The target is an Actinomycetota protein containing a LuxR-type helix-turn-helix domain, and the sequence used may be just one domain of it.

Target sequence: MPLPVDVDKPGTLDRLTPREREVLDHVARGATNRAIASALFITEKTASVHVGNVIAKLGVSNRGEAAALARSVRSDRDT

The binder is a 113-residue nanobody, starting as: EVQLVESGGGVVQPGGSLRLSCVASRITRRLHFTAWYRQTPGNQRDWLATITRRSSINYADSVKGRFTVSRDNAKNTVYLQMNSLRPEDTALYYCRDVRYDYWGQGTLVTVSS

Predicted complex (target, then binder):
Amino acid sequence: MPLPVDVDKPGTLDRLTPREREVLDHVARGATNRAIASALFITEKTASVHVGNVIAKLGVSNRGEAAALARSVRSDRDT
Amino acid sequence: EVQLVESGGGVVQPGGSLRLSCVASRITRRLHFTAWYRQTPGNQRDWLATITRRSSINYADSVKGRFTVSRDNAKNTVYLQMNSLRPEDTALYYCRDVRYDYWGQGTLVTVSS
Repeated sequence: MPLPVDVDKPGTLDRLTPREREVLDHVARGATNRAIASALFITEKTASVHVGNVIAKLGVSNRGEAAALARSVRSDRDT
Repeated sequence: EVQLVESGGGVVQPGGSLRLSCVASRITRRLHFTAWYRQTPGNQRDWLATITRRSSINYADSVKGRFTVSRDNAKNTVYLQMNSLRPEDTALYYCRDVRYDYWGQGTLVTVSS
């Protein structure tokens, strides 16, 4: 079957909302949920939800791997 | 269609070693951010290790000290070296391009006495 998969599959980052991309930048720097909440003027609970959504959309199992992925993605954008 | 292709699986005795390889099926896909997973029947895929574009490496606690990830950029290949294999390492092993969420079909590793 000719699969539409050769059509550009959205990259892992393309599934993030603009807010989640902001959260990703903070995760890449190792920010805590409290620090993210402060920076974005939201509650810690809301920050935790965004971090969880970012982790899920990045397809990783934990915050440490999410931070590593976020650093890699940020670094690719800057090169 | 871009697929990743895992190879190097097989049957090995406990205590043995295997090296798995991961390549892209199309030459145009660079393996910059790659992760290894394994899956037993009826279970979710378990993350094992990740190697990033800059070759930063992270391992799951369950495999630290026994498994090693490496990359050869000239060959566009990512490796998983598995040592001191145990029967519980028996699984279908997958590589994943984490940036674009491409997966391979998997390579079977069986560890049995």

The site spans the target's helical stretch from Gly64 to Asp76, neighbouring loops, and an N-terminal segment that includes Thr12 and Arg15. Numbering runs sequentially along each chain, not by an antibody scheme. All structures and binding outcomes here are computed, not measured.

## Trial 1: F33Y, D101N

With F33Y in CDR1 and D101N in CDR3, the complex is predicted to be looser than with the starting design. The changes add a hydroxyl and remove a negative charge, but neither design is placed reliably on the target, so contacts cannot explain the loss.

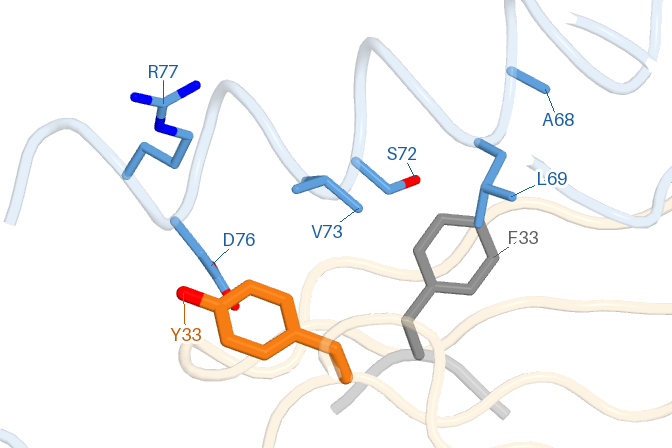
F33Y near target Leu69, Ser72 and Val73, with the old side chain gray, the new one orange and target residues blue. Each close-up shows one of several predicted models, with close polar atoms joined by dashes; the description keeps to bonds found in a majority of the models.

## Trial 2: F33L, R96K, R99W

For F33L with the CDR3 changes R96K and R99W, predicted binding is about the same as at the start. A smaller hydrophobe, a different cation and an indole in place of a charge leave the binding mode unresolved, and none is kept.

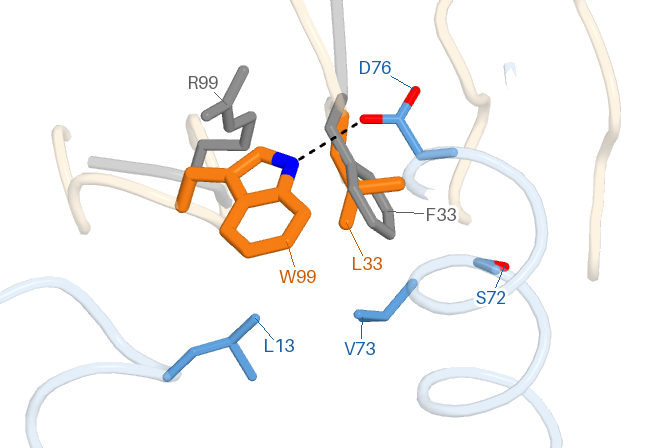
R99W and F33L near target Leu13, Ser72 and Val73, with the old binder overlaid on the new pose.

## Trial 3: F33Y, T52S, R54K

The computed effect of F33Y with the CDR2 changes T52S and R54K is roughly neutral. These conservative swaps yield no dependable placement, so the starting design stays.

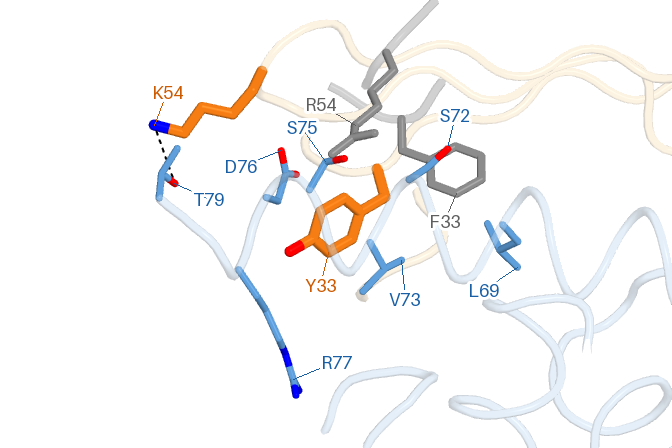
F33Y and R54K beside target Ser72, Asp76 and Thr79.

## Trial 4: R53G, R54Y, V98I

The binder carrying R53G, R54Y and V98I is predicted to underperform the starting design and is dropped. CDR2 loses two positive charges and CDR3 gains a little bulk, but the geometry is too uncertain to suggest a cause.

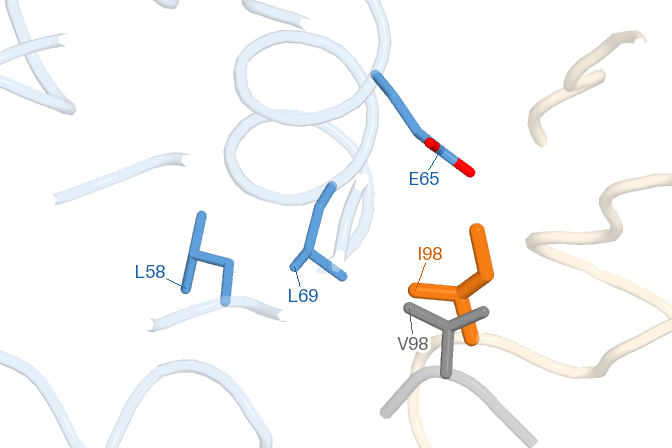
V98I with target Leu58, Glu65 and Leu69.

## Trial 5: R29Y, N58Y

R29Y and N58Y are expected to make the binder neither tighter nor looser than the start. The variant does adopt a defined pose, with CDR1 Tyr29 against target Val7 and CDR2 Tyr58 against target Ser72, but it is not carried forward.

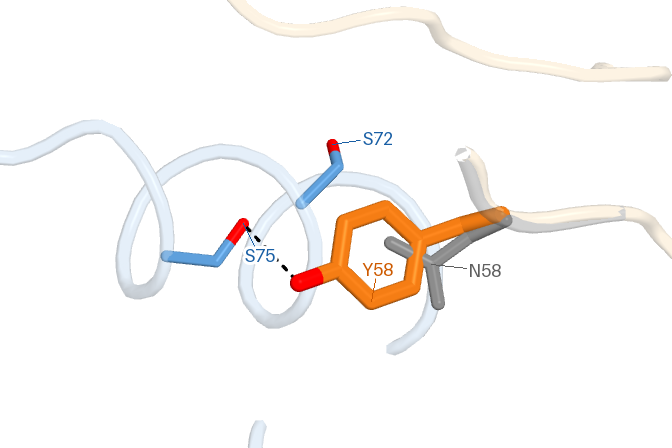
N58Y near target Ser72 and Ser75, with the old binder overlaid on the new pose.

## Trial 6: F33M, Y100I, Y102G

The F33M, Y100I and Y102G variant forms a weaker predicted complex than the starting design, which stays. Three aromatic rings disappear from CDR1 and CDR3, though there are no trustworthy contacts to show whether that matters.

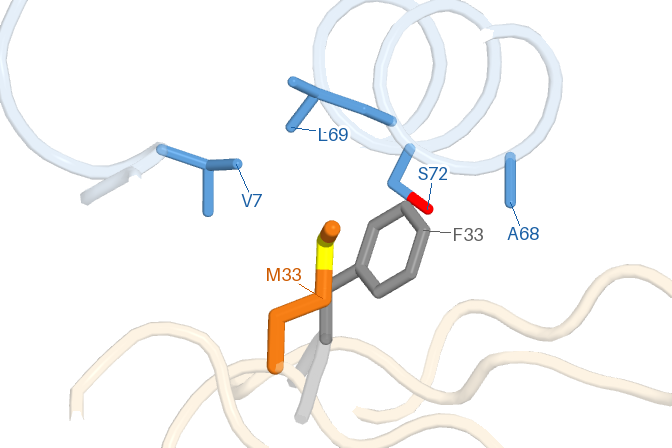
F33M among target Val7, Ala68, Leu69 and Ser72.

## Trial 7: F33V, T52S

With F33V and T52S, modelled binding is tighter, making this the best design so far. The binder now has a defined pose: Val33 rests on target Ser72 and Val73, while the binder's Ser52 touches target Ser72 and hydrogen-bonds to target Asp76.

Smaller side chains may let CDR1 and CDR2 approach the helix. T52S brings no gain alongside F33Y and R54K in trial 3, which suggests that valine or the pairing matters, but neither change is tested alone.

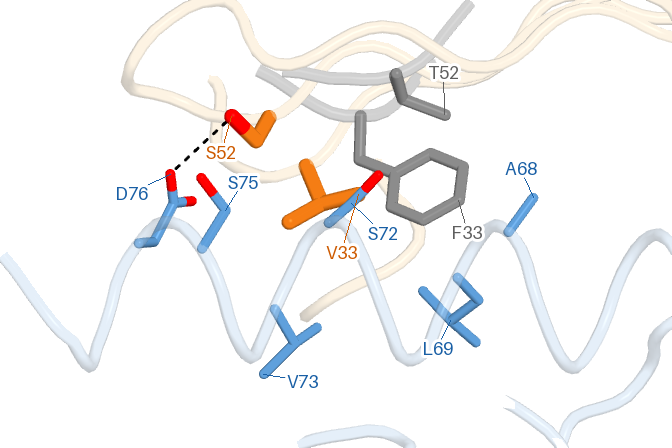
F33V and T52S against target Ser72, Val73 and Asp76.

## Trial 8: R29K, R54K, R99M

Computed against the best design so far, R29K, R54K and R99M give a large gain, and all are kept. In CDR3, Arg99 sits near the similarly charged target Arg77. Its replacement, Met99, preserves the backbone hydrogen bonds to target Thr12 and nestles against target Leu13 and Val73, plausibly exchanging repulsion for hydrophobic packing.

In CDR2, Lys54 stays on target Asp76 and Thr79 and now hydrogen-bonds to their backbones. In CDR1, Lys29 only grazes target Asp6, with which arginine forms a salt bridge. Elsewhere, binder Tyr100 gains contact with target Gly11, and binder Val33 leaves target Val73. The credit cannot be divided among the changes.

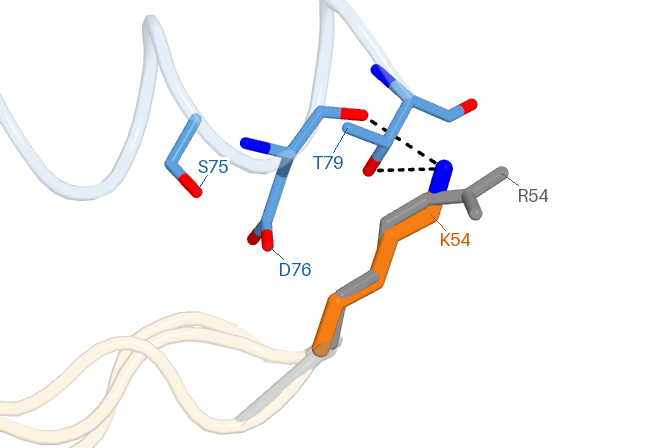
R54K beside target Ser75, Asp76 and Thr79.

## Trial 9: R30S, S56R

Carrying R30S and S56R, the binder falls far short of the best design so far in predicted binding, and both are dropped. Beforehand, CDR1 Arg30 has no lasting contact and CDR2 Ser56 just brushes target Ser72 and Ser75. The variant loses its defined pose, perhaps because a long cation at 56 fits poorly near target Arg71.

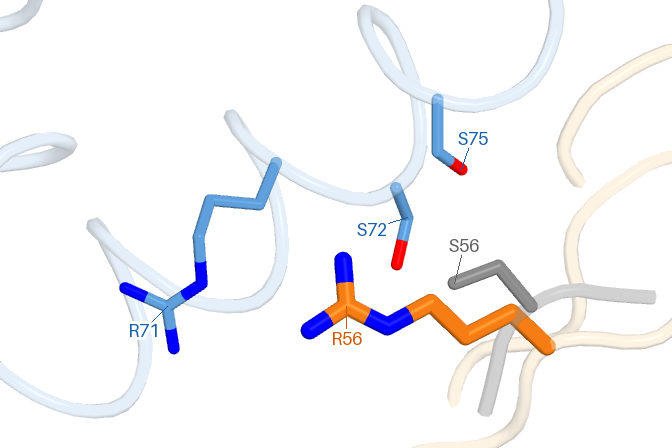
S56R near target Arg71, Ser72 and Ser75.

## Trial 10: H32Q, R53Y, N58R

H32Q, R53Y and N58R are expected to make a much looser binder and are not kept. In the best design so far, His32 has no stable target partner, binder Arg53 bonds through its backbone to target Asp76, and binder Asn58 touches target Ala68 and hydrogen-bonds to target Arg71. An arginine at 58 could repel that target arginine, but the variant has no reliable pose to confirm it.

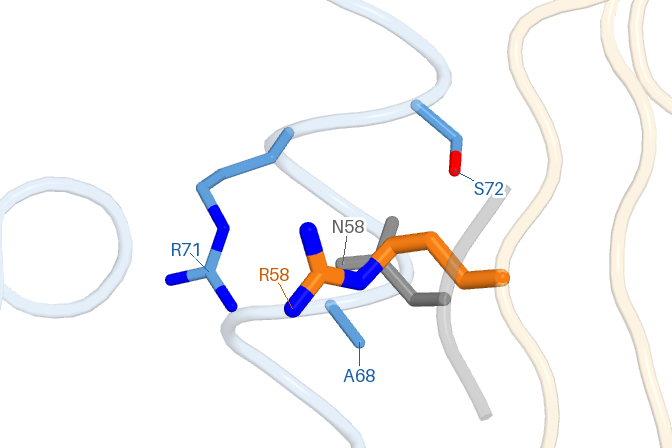
N58R near target Ala68, Arg71 and Ser72.

## Trial 11: S52T, K54R

The complex with the reversions S52T and K54R is predicted to be far weaker, so binder Ser52 and Lys54 stay. Both engage target Asp76, and without them the placement becomes uncertain. An extra methyl or a broader charged group may fit this part of the helix poorly, although Arg54 is compatible with the pose in trial 7.

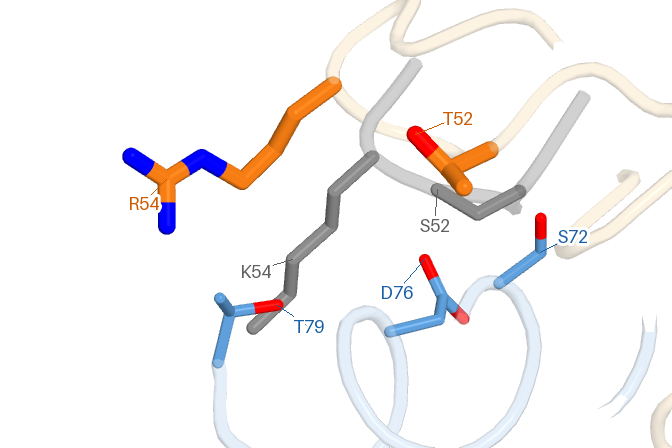
K54R and S52T with target Ser72, Asp76 and Thr79.

## Trial 12: T28K, R53H, K54N

For T28K, R53H and K54N, modelled binding is much looser, and the set is dropped. CDR1 position 28 has no consistent contact before or after. Binder His53 keeps the backbone bond to target Asp76 and adds packing there and on target Thr79, but binder Asn54 trades lysine's contacts with both for a hydrogen bond to target Ser75.

The pose shifts, separating framework Tyr37 from target Glu65 and breaking the bond from binder Ser52 to target Asp76. New helix contacts from binder His32 and Val33 apparently do not compensate.

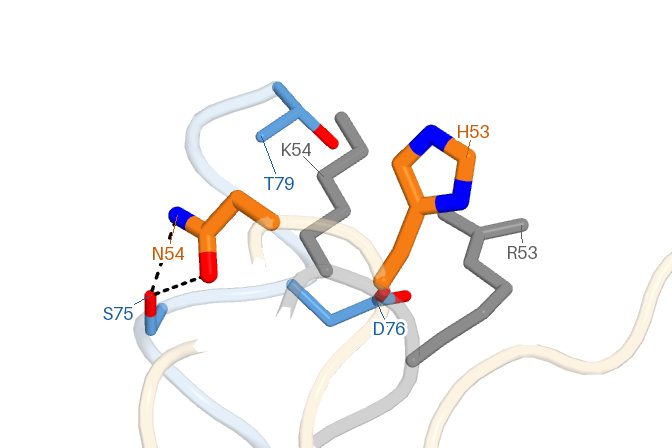
K54N and R53H beside target Ser75, Asp76 and Thr79.

## Trial 13: R53K, D101Y

The computed outcome of R53K with D101Y is strongly negative, and neither is kept. CDR3 Asp101 forms a salt bridge with target Arg15 and a backbone hydrogen bond to target Lys9. Tyrosine cannot supply that charge, while R53K conserves its own, so the missing salt bridge is the likelier reason the pose becomes unresolved.

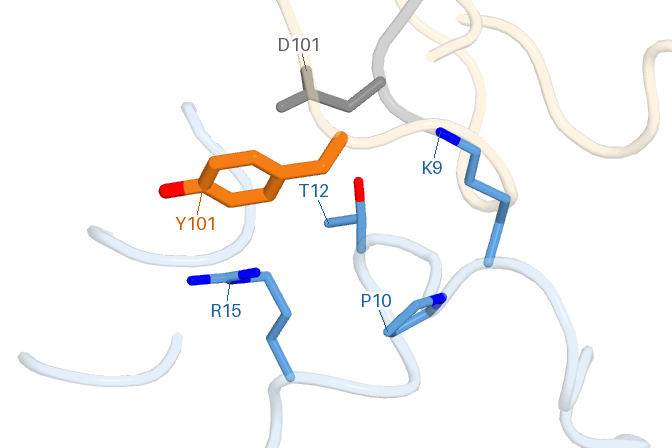
D101Y near target Lys9, Thr12 and Arg15.

## Trial 14: S52T, S56T, Y102M

The binder bearing S52T, S56T and Y102M is predicted to trail the best design so far by a wide margin and is set aside. CDR3 Tyr102 lies against target Asp8 and Lys9, hydrogen-bonding to the former, and methionine lacks its ring and hydroxyl. Both threonines add bulk facing the helix. As in trial 11, S52T accompanies the loss of a dependable pose, making it a suspect.

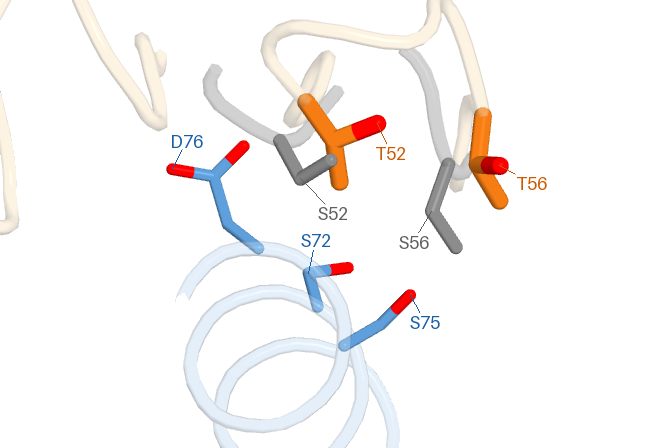
S52T and S56T with target Ser72, Ser75 and Asp76.

## Trial 15: K29H, K54N

K29H and K54N are expected to loosen binding greatly and are dropped. Binder His29 loses the faint contact with target Asp6. Binder Asn54 bonds to target Ser75 and still touches target Thr79, but releases target Asp76.

The pose shifts again. Binder Val33 and Thr50 gain helix contacts, while framework Tyr37 leaves target Glu65 and binder Arg96 loses its bond to the target's Gly59 backbone. The resemblance to trial 12 suggests that asparagine is a poor substitute for the longer, charged lysine.

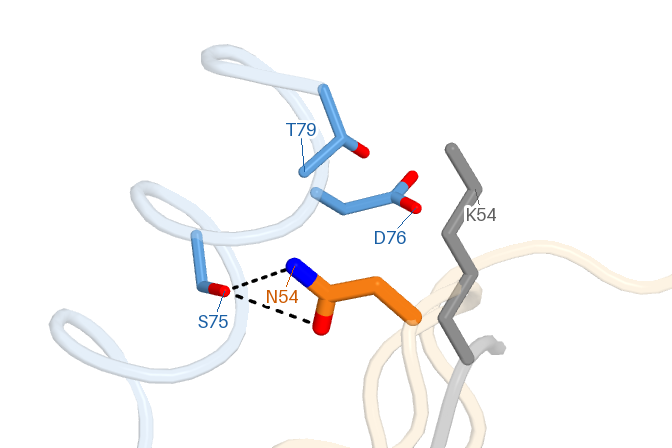
K54N beside target Ser75, Asp76 and Thr79.

## Trial 16: V98W, D101V

The V98W and D101V variant forms a far weaker predicted complex and is not kept. CDR3 Val98 fits against target Leu69 and bonds through its backbone to target Thr12. Tryptophan may overfill that space, and valine at 101 cannot pair with target Arg15. Either could explain why no clear pose remains.

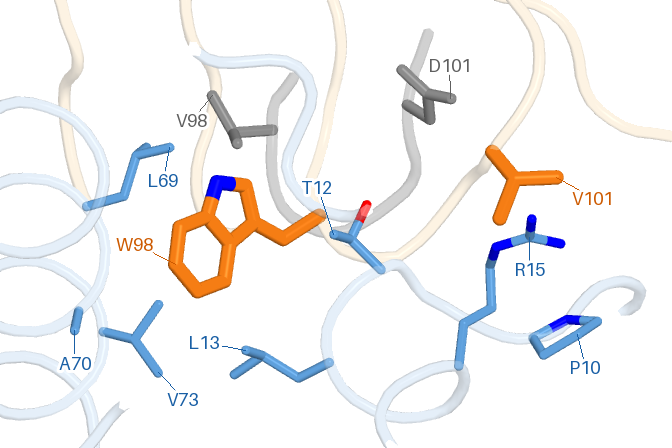
V98W and D101V among target Thr12, Arg15 and Leu69.

## Trial 17: S56N, N58Y

With S56N and N58Y in CDR2, predicted binding is tighter than for the best design so far, and both are kept. Binder Asn56 hydrogen-bonds to target Ser75, which serine hardly reaches. Binder Tyr58 gives up the hydrogen bond to target Arg71 and instead lies against it and target Ala68, a surface that plausibly suits an aromatic ring. N58Y also appears in the neutral trial 5, so any benefit may depend on its surroundings.

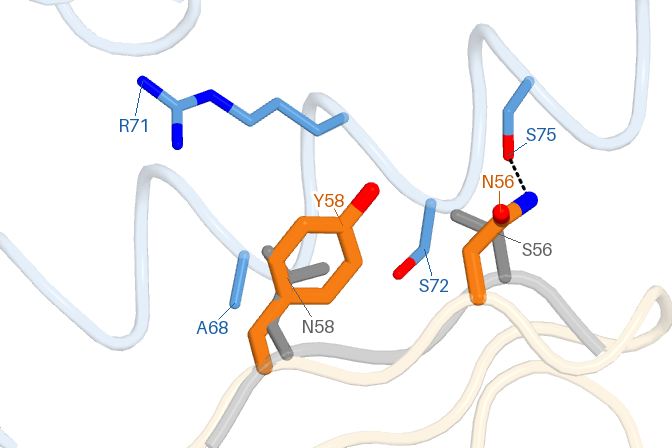
N58Y and S56N against target Ala68, Arg71 and Ser75.

## The resulting design

The best design overall comes from trial 17 and carries R29K, F33V, T52S, R54K, S56N, N58Y and R99M. It is predicted to bind far better than the start, with moderate confidence in the interface.

Final sequence: EVQLVESGGGVVQPGGSLRLSCVASRITKRLHVTAWYRQTPGNQRDWLATISRKSNIYYADSVKGRFTVSRDNAKNTVYLQMNSLRPEDTALYYCRDVMYDYWGQGTLVTVSS

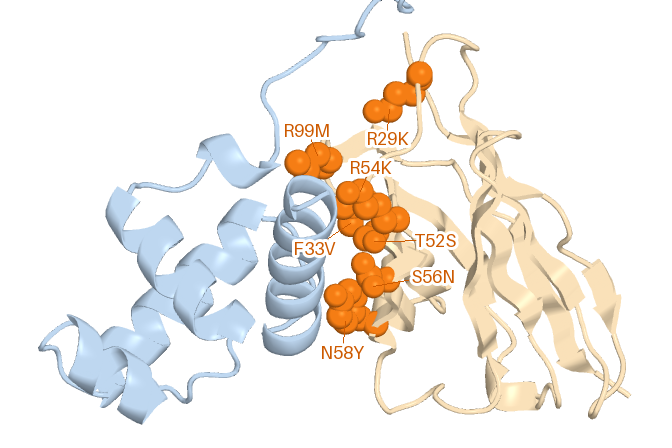
The final complex, with the target pale blue, the binder pale orange and side chains that differ from the start as orange spheres.

The predictions favor small binder residues facing target Ser72, namely Val33 and Ser52, and a long cation, Lys54, reaching target Asp76 and Thr79. They also favor a polar residue at 56 for target Ser75 and an aromatic at 58 over target Ala68 and Arg71. Framework Tyr37 and Trp47 cover the region around target Glu65.

In CDR3, they favor aliphatic side chains at 98 and 99 on target Leu69 and Val73, backbone bonds to target Thr12, and an acid at 101 for target Arg15. Since changes are only tested in groups, the cautions are inferences: avoid aromatic bulk at binder positions 33 and 98, threonine at 52, asparagine at 54, arginine at 56, 58 or 99, and loss of the charge at 101.